# Nanobody replacements against a cysteine protease inhibitor

The target is a eukaryotic cysteine protease inhibitor.

Target sequence: MSRPGGLGNARPADDEVNLLVAGVKADLENKAGRTFADLKPVSYATQVVAGINYFVKIAVAEGEYIHARIYRDLQRNVSVHSVQTGKSETDELEYF

Starting nanobody (numbered sequentially, as is the target): QVQLVESGGGLVQAGGSLRLSCAASGFTGRIIAMWWYRQAPGKEREWVAAIYVKEGVSWYADSVKGRFTISRDNAKNTVYLQMNSLKPEDTAVYYCNVEAIVSPTKKKDYWGQGTQVTVSA

Structure prediction before any mutation:
Amino acid sequence: MSRPGGLGNARPADDEVNLLVAGVKADLENKAGRTFADLKPVSYATQVVAGINYFVKIAVAEGEYIHARIYRDLQRNVSVHSVQTGKSETDELEYF
Amino acid sequence: QVQLVESGGGLVQAGGSLRLSCAASGFTGRIIAMWWYRQAPGKEREWVAAIYVKEGVSWYADSVKGRFTISRDNAKNTVYLQMNSLKPEDTAVYYCNVEAIVSPTKKKDYWGQGTQVTVSA
């Protein structure tokens, strides 16, 4: 199922990742250096660690995407590790 | 109505085994993860084991790795904790927790009533 050296297969955004992203909107904006009127997750992949790393493609404006690395630890704390800005609709989710 | 029914606790000698179960019913949402927590007298409640449903992966607190196994029944919303090589330090009330998406905008935690595990020296 999962590929060596990284992420599981990308899948369409669902209620789980939508809620995850909504809960860290301020942190995403801080890491990206701008505010977002809306955050629409499009797809995501997961990496199993001591918890779950979520790599999420998020539409932030028409034609504008970011990739976010969001970590949920085993105490259920959620944090944004990093954000890649300037992504396209077709850029693949990759480890970062 | 959502109900979590825990069973399997009791008194056991050190080195012994117990199997806890938690039957979950009445869910209309999607279960994200099923957890076991424990709380010893005078201590904070701590997680012990977790199983994430979508990923099919399990984790364990360092204190129980190699001794405890979390599993679930694929046909039912039932989670188990097999506890082997029990130590007096494992004495606690053990709680089942189900983490679920209940609407597109809401996630909820559901807790069982707890079941006592007492491990005598």

All structures and binding effects described here are computed predictions, not measurements.

## Round 1

Tyr52Ser in CDR2, with Pro104Phe and Asp109His in CDR3, is predicted to be very harmful. The variant has no reliable pose. Originally, Tyr52 rests against target Ile52 and hydrogen-bonds to target Arg72, Asp109 forms a salt bridge with target Arg76, and Pro104 grazes the target's helix. Losing the ring or the charge could be responsible, but the effects cannot be separated.

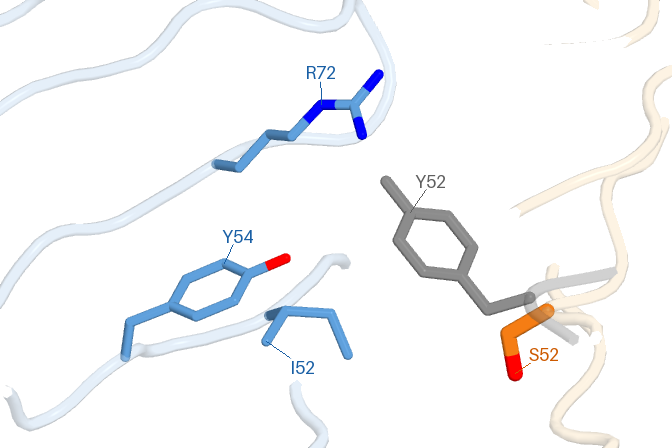
Tyr52Ser laid onto the earlier pose, with the old side chain gray, the new one orange, and target Ile52, Tyr54 and Arg72 blue. Here and below, any dashes link polar atoms that lie close in one sampled model; some don't hold up in repeat predictions, and the text doesn't count them.

## Round 2

Predicted affinity falls sharply with Glu99Asp in CDR3. Glu99 forms salt bridges with target Arg72 and Arg76, whereas the variant cannot be placed with confidence. Aspartate keeps the charge but is one methylene shorter, suggesting that reach matters here.

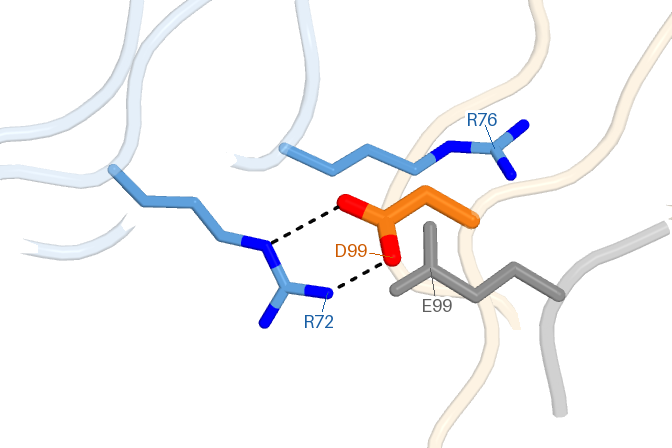
Glu99Asp with target Arg72 and Arg76.

## Round 3

Trp35Tyr in CDR1 is predicted to be harmless, though no improvement. Tryptophan lies against target Leu74 and Arg76. Tyrosine keeps the Arg76 contact and trades Leu74 for a hydrogen bond to target Arg72, apparently an even exchange. The running best retains Trp35.

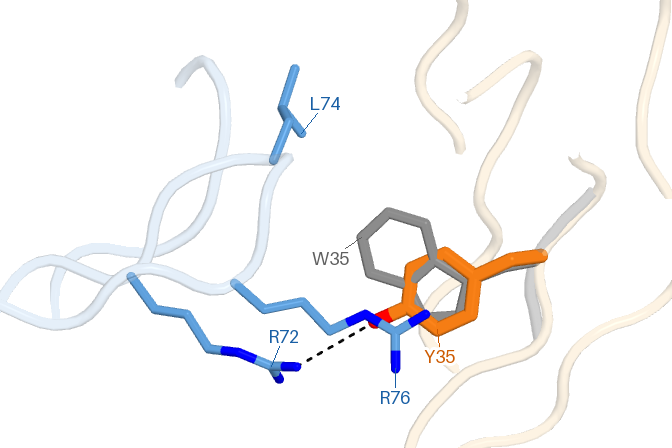
Trp35Tyr with target Arg72, Leu74 and Arg76.

## Round 4

With Lys106Pro in CDR3, predicted affinity falls steeply. Lysine only brushes target Leu19, and proline makes no lasting contact. So small a loss does not explain the result; proline's restricted backbone may distort the loop.

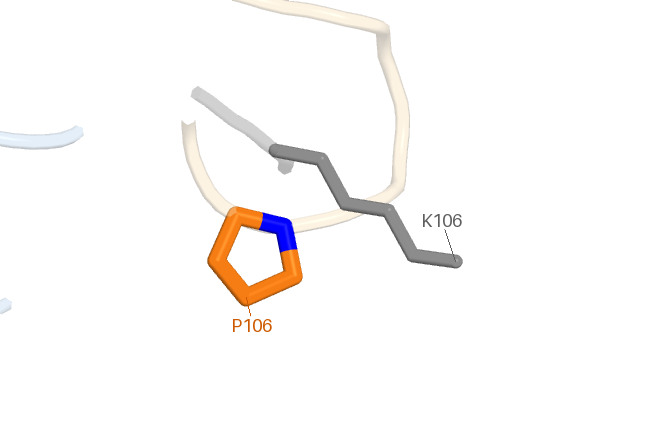
Lys106Pro, with no target residue close enough to be drawn.

## Round 5

Ile101Ser in CDR3 is predicted to be strongly harmful. Isoleucine sits against Asp15, Glu16 and Leu19 on the target's helix, while serine just skims Asp15 and Leu19. Despite its acidic residues, this surface seems to need nonpolar bulk to cover it.

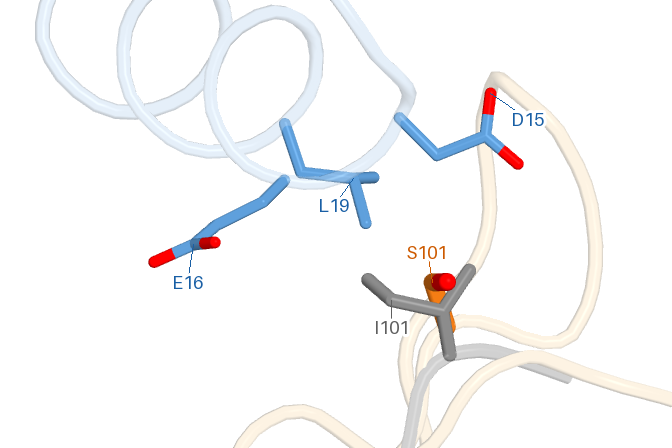
Ile101Ser with target Asp15, Glu16 and Leu19.

## Round 6

Predicted affinity falls when Tyr52Phe and Lys107Ile are combined. Phe52 stays against target Ile52 and leans on target Arg72 without tyrosine's hydrogen bond. In CDR3, Ile107 touches target Leu19, where lysine sat near the like-charged Arg72. Either could carry the cost, and the starting design remains the running best.

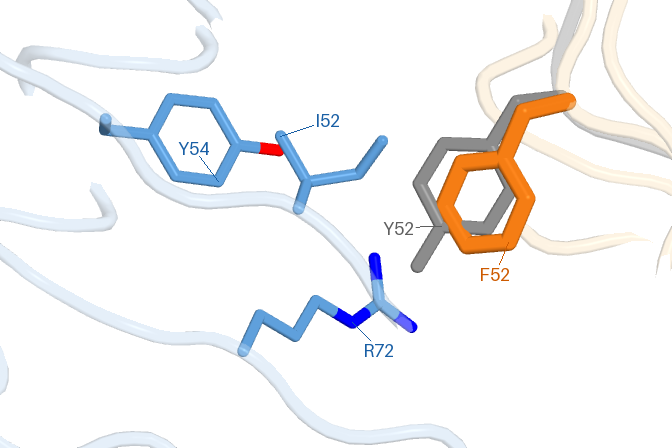
Tyr52Phe with target Ile52, Tyr54 and Arg72.

## Round 7

Trp59Tyr in CDR2 and Lys106Glu together raise predicted affinity. Trp59 covers target Val48, Gly51, Ile52 and Leu74 and hydrogen-bonds to the Val49 backbone. Tyrosine gives up Val48 and Ile52 but adds contact with target Ala50 and a hydrogen bond to the Gly51 backbone, which may suit this loop better. Residue 106 still only grazes target Leu19, though its charge reversal could contribute. Both replacements enter the running best.

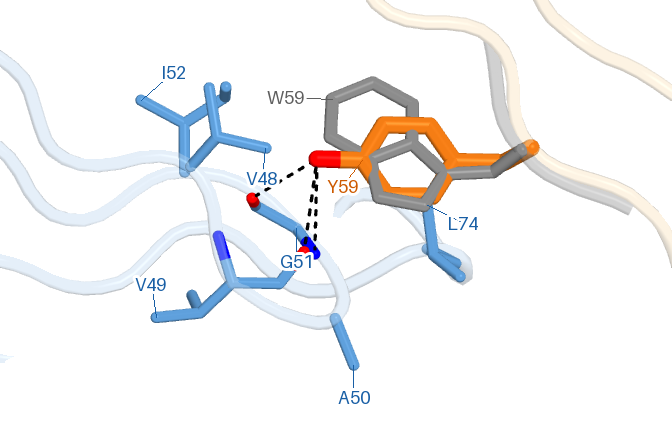
Trp59Tyr with target Val48 through Ile52, and Leu74.

## Round 8

Tyr52Phe, now alone, is predicted to be helpful and is carried forward. The ring remains against target Ile52 and Arg72 while the hydrogen bond to Arg72 disappears. The contacts do not explain the gain, though a partly buried hydroxyl may cost more in lost hydration than its bond repays.

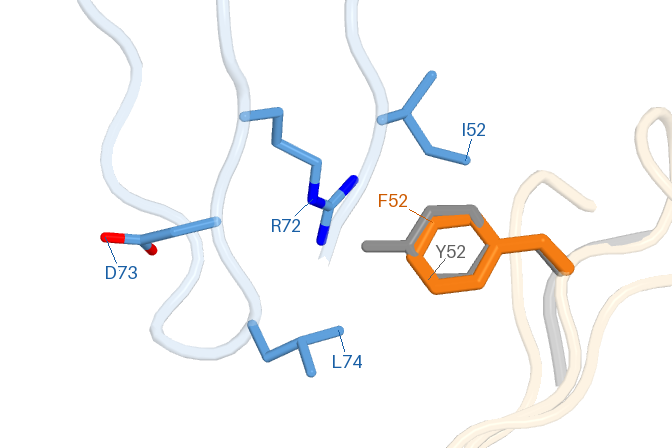
Tyr52Phe with target Ile52, Arg72, Asp73 and Leu74.

## Round 9

Predicted affinity holds steady with Val57Ala in CDR2. Both side chains touch target Val48, so valine's extra methyl groups appear to add little. Val57 stays.

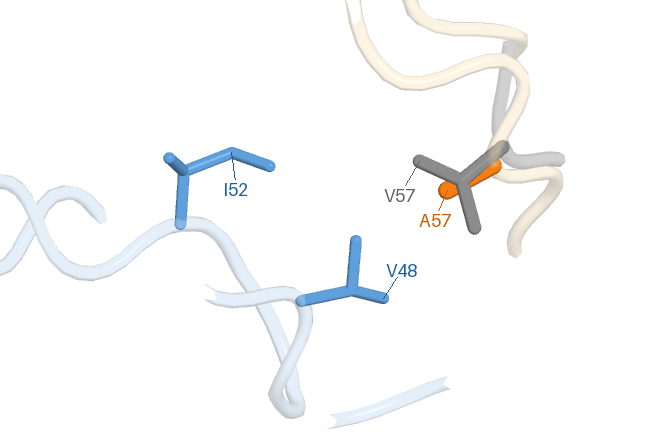
Val57Ala with target Val48 and Ile52.

## Round 10

The pair Phe52Trp and Tyr59Arg is predicted to be very harmful. Trp52 keeps target Ile52 but exchanges Arg72 for Leu74. Arg59 hydrogen-bonds to the backbone of target Val48 and Val49, abandoning Ala50 and Gly51. Crowding at binder position 52 or a poorer fit to the target's loop could each be the cause.

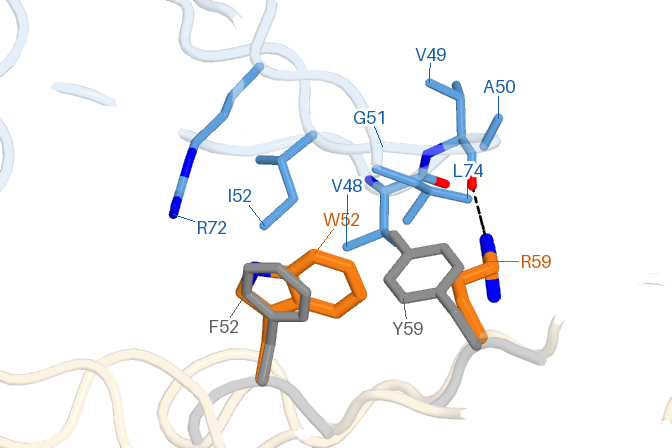
Tyr59Arg and Phe52Trp with target Val48 through Ile52, Arg72 and Leu74.

## Round 11

Lys107Ile by itself lowers predicted affinity. It removes a positive charge near target Arg72 and adds a nonpolar contact with target Leu19, both seemingly favorable, so the contacts leave the loss unexplained. Together with round 8, this points to Lys107Ile as the likely liability in round 6.

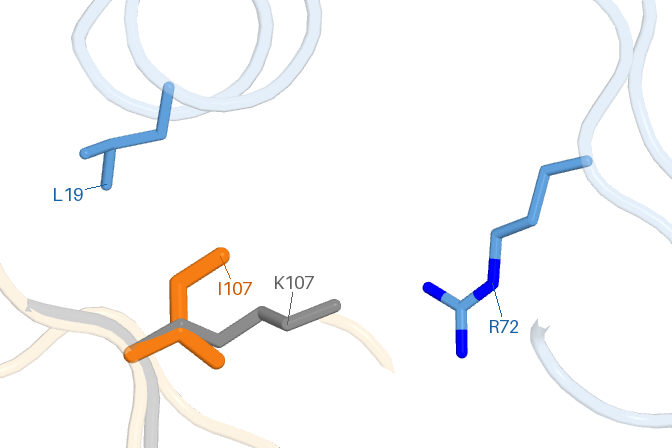
Lys107Ile with target Leu19 and Arg72.

## Round 12

Predicted affinity falls a long way with Tyr59Trp and Glu106Gly. Tryptophan regains target Val48 and Ile52 but loses the hydrogen bond to the Gly51 backbone, and binder Glu55 loses its bond to target Thr46. Glycine, like glutamate, hardly meets target Leu19 but may loosen CDR3. The blame cannot be divided.

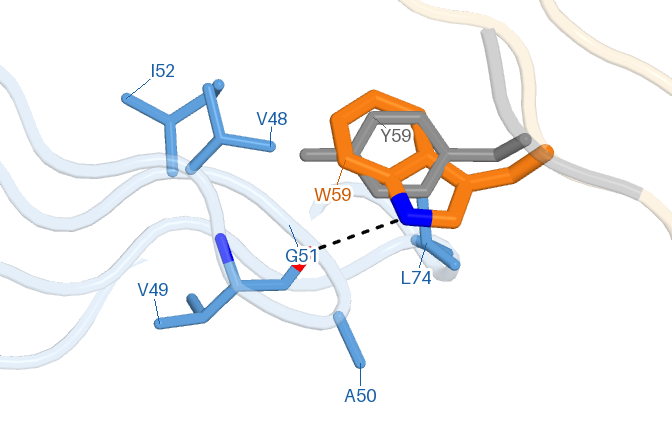
Tyr59Trp with target Val48 through Ile52, and Leu74.

## Round 13

Ile32Trp in CDR1 is predicted to be harmful. Isoleucine touches only target Glu16, whereas tryptophan also reaches target Leu19, Leu20 and Arg72 and hydrogen-bonds to target Glu16 and Tyr54. However, binder Lys54 loses its links to target Glu16 and Tyr44, and binder Glu55 loses its bond to target Thr46 and sits near the like-charged Glu16. The large ring seems to gain its contacts at CDR2's expense.

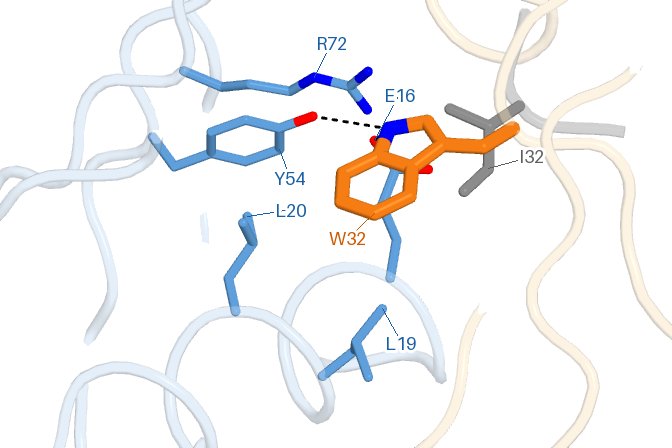
Ile32Trp with target Glu16, Leu19, Leu20, Tyr54 and Arg72.

## Round 14

Combining Phe52Trp with Asp109Glu makes predicted affinity fall sharply. Trp52 still meets target Ile52 and Arg72, and Glu109 keeps the salt bridge with target Arg76, although binder Glu55 slips off target Val48. These modest changes explain little; either larger side chain might strain a snug fit.

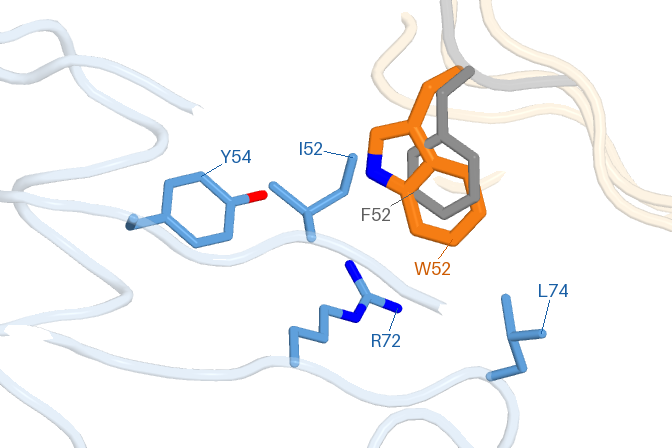
Phe52Trp with target Ile52, Tyr54, Arg72 and Leu74.

## Round 15

Thr105Val in CDR3 leaves predicted affinity about the same and is not kept. The side chains are similar in shape and both merely brush target Leu19, so the hydroxyl seems unimportant.

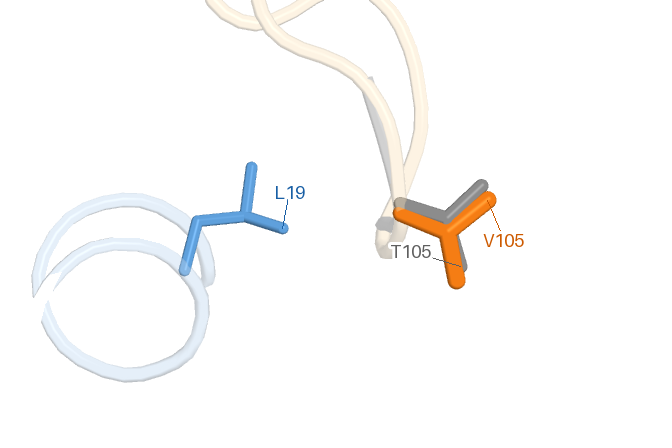
Thr105Val with target Leu19.

## Round 16

Predicted affinity rises with Met34Leu in CDR1 plus Lys54Gln and Ser58Thr in CDR2. Binder Lys54 forms salt bridges with target Asp14 and Glu16 but lies against the like-charged Arg11. Glutamine gives up those bridges, hydrogen-bonds to Arg11 and keeps the bond to target Tyr44, while binder Phe52 gains contact with target Leu74. Relieving repulsion is a plausible reason, but residues 34 and 58, which make no steady target contact, could help indirectly. All three join the running best.

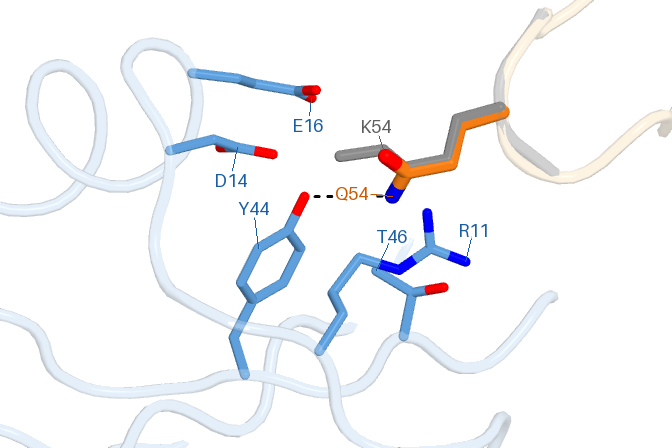
Lys54Gln with target Arg11, Asp14, Glu16, Tyr44 and Thr46.

## Round 17

Arg30Asn and Trp35Leu, both in CDR1, are predicted to be severely harmful together. No dependable pose emerges. In the running best, Arg30 forms salt bridges with target Asp14 and Glu16, and Trp35 lies against target Leu74 and Arg76. The loss could come from removing the charge, the aromatic face or both.

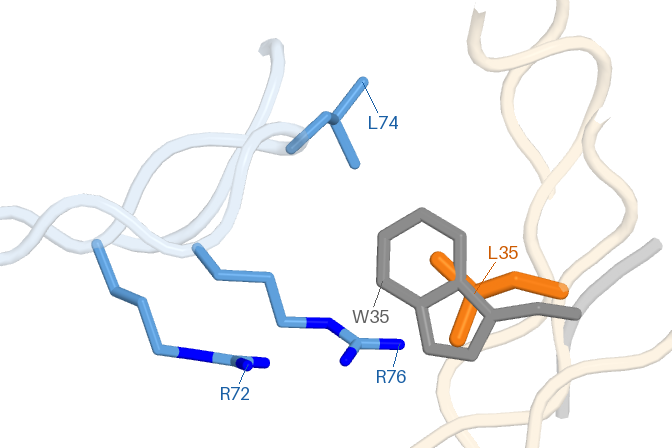
Trp35Leu with target Arg72, Leu74 and Arg76.

## Round 18

Arg30Leu, Glu55Tyr and Pro104Asn bring a large fall in predicted affinity. Leu30 cannot form arginine's salt bridges, and Asn104 has only a glancing hold on target Asp15, where proline sat firmly. In CDR2, Tyr55 trades glutamate's hydrogen bond to target Thr46 for bonds to target Glu16 and Tyr44. These gains apparently fail to compensate, though no replacement is isolated.

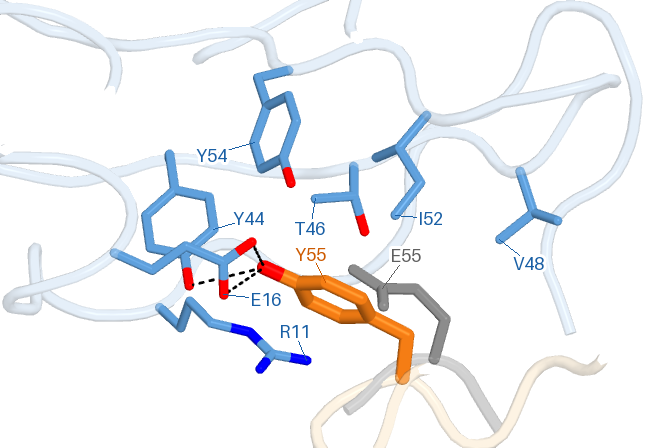
Glu55Tyr with target Arg11, Glu16, Tyr44, Thr46, Val48, Ile52 and Tyr54.

## Round 19

The set Arg30Ser, Tyr59Trp and Ile101Val is predicted to be strongly harmful. Ser30 loses hold of the target, and Trp59 lacks tyrosine's hydrogen bonds to the backbone of target Val49 and Gly51. Val101 keeps target Asp15 and Glu16 and adds Leu19. The lost polar contacts are the likelier cause, though this remains an inference.

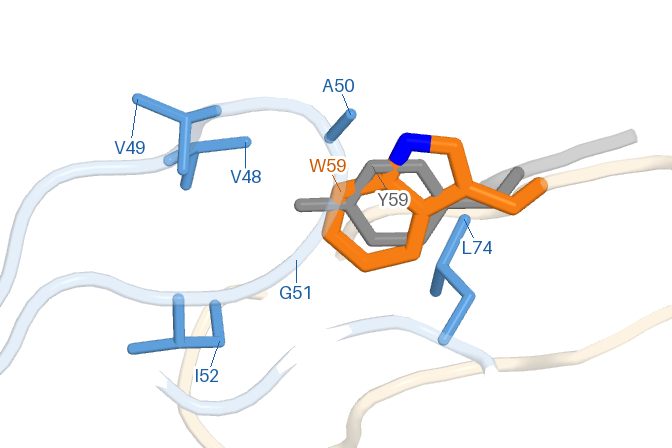
Tyr59Trp with target Val48 through Ile52, and Leu74.

## The final design

The best design overall comes from round 16 and carries Met34Leu, Tyr52Phe, Lys54Gln, Ser58Thr, Trp59Tyr and Lys106Glu. Its predicted affinity is far above the start's, and its interface is modelled with confidence.

Final sequence: QVQLVESGGGLVQAGGSLRLSCAASGFTGRIIALWWYRQAPGKEREWVAAIFVQEGVTYYADSVKGRFTISRDNAKNTVYLQMNSLKPEDTAVYYCNVEAIVSPTEKKDYWGQGTQVTVSA

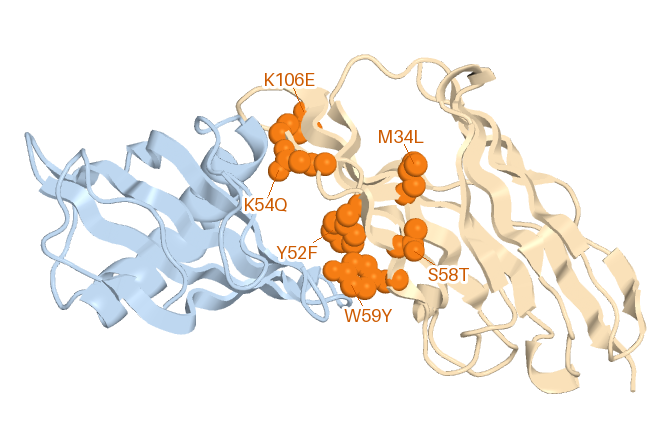
The final complex, with the target pale blue, the binder pale orange and side chains that differ from the start as orange spheres.

## What the predictions favor

Target Arg72 and Arg76 call for acidic partners of suitable length: glutamate at binder position 99, where aspartate fares badly, and aspartate at 109. Binder Tyr37 and Asn97 add hydrogen bonds to Arg76.

Around target Ile52, Leu74 and the Val49 to Gly51 loop, the predictions favor binder aromatics: phenylalanine at 52, tyrosine at 59 to bond with the backbone, and tryptophan or tyrosine at 35, supported by framework Trp47.

At the target's helix, they favor nonpolar bulk at binder 101, a modest side chain at 32, and Arg30 facing target Asp14 and Glu16. Neutral Gln54 appears to suit target Arg11. The Arg30, Gln54, Tyr59 and Asp109 preferences rest on combined replacements and are less certain.

Binder positions 57 and 105 tolerate conservative changes. The predictions argue against serine at 101, proline at 106, isoleucine at 107 and tryptophan at 32, and more tentatively against tryptophan at 52. Added contacts alone are a poor guide, especially when a larger side chain disturbs its neighbors' bonds.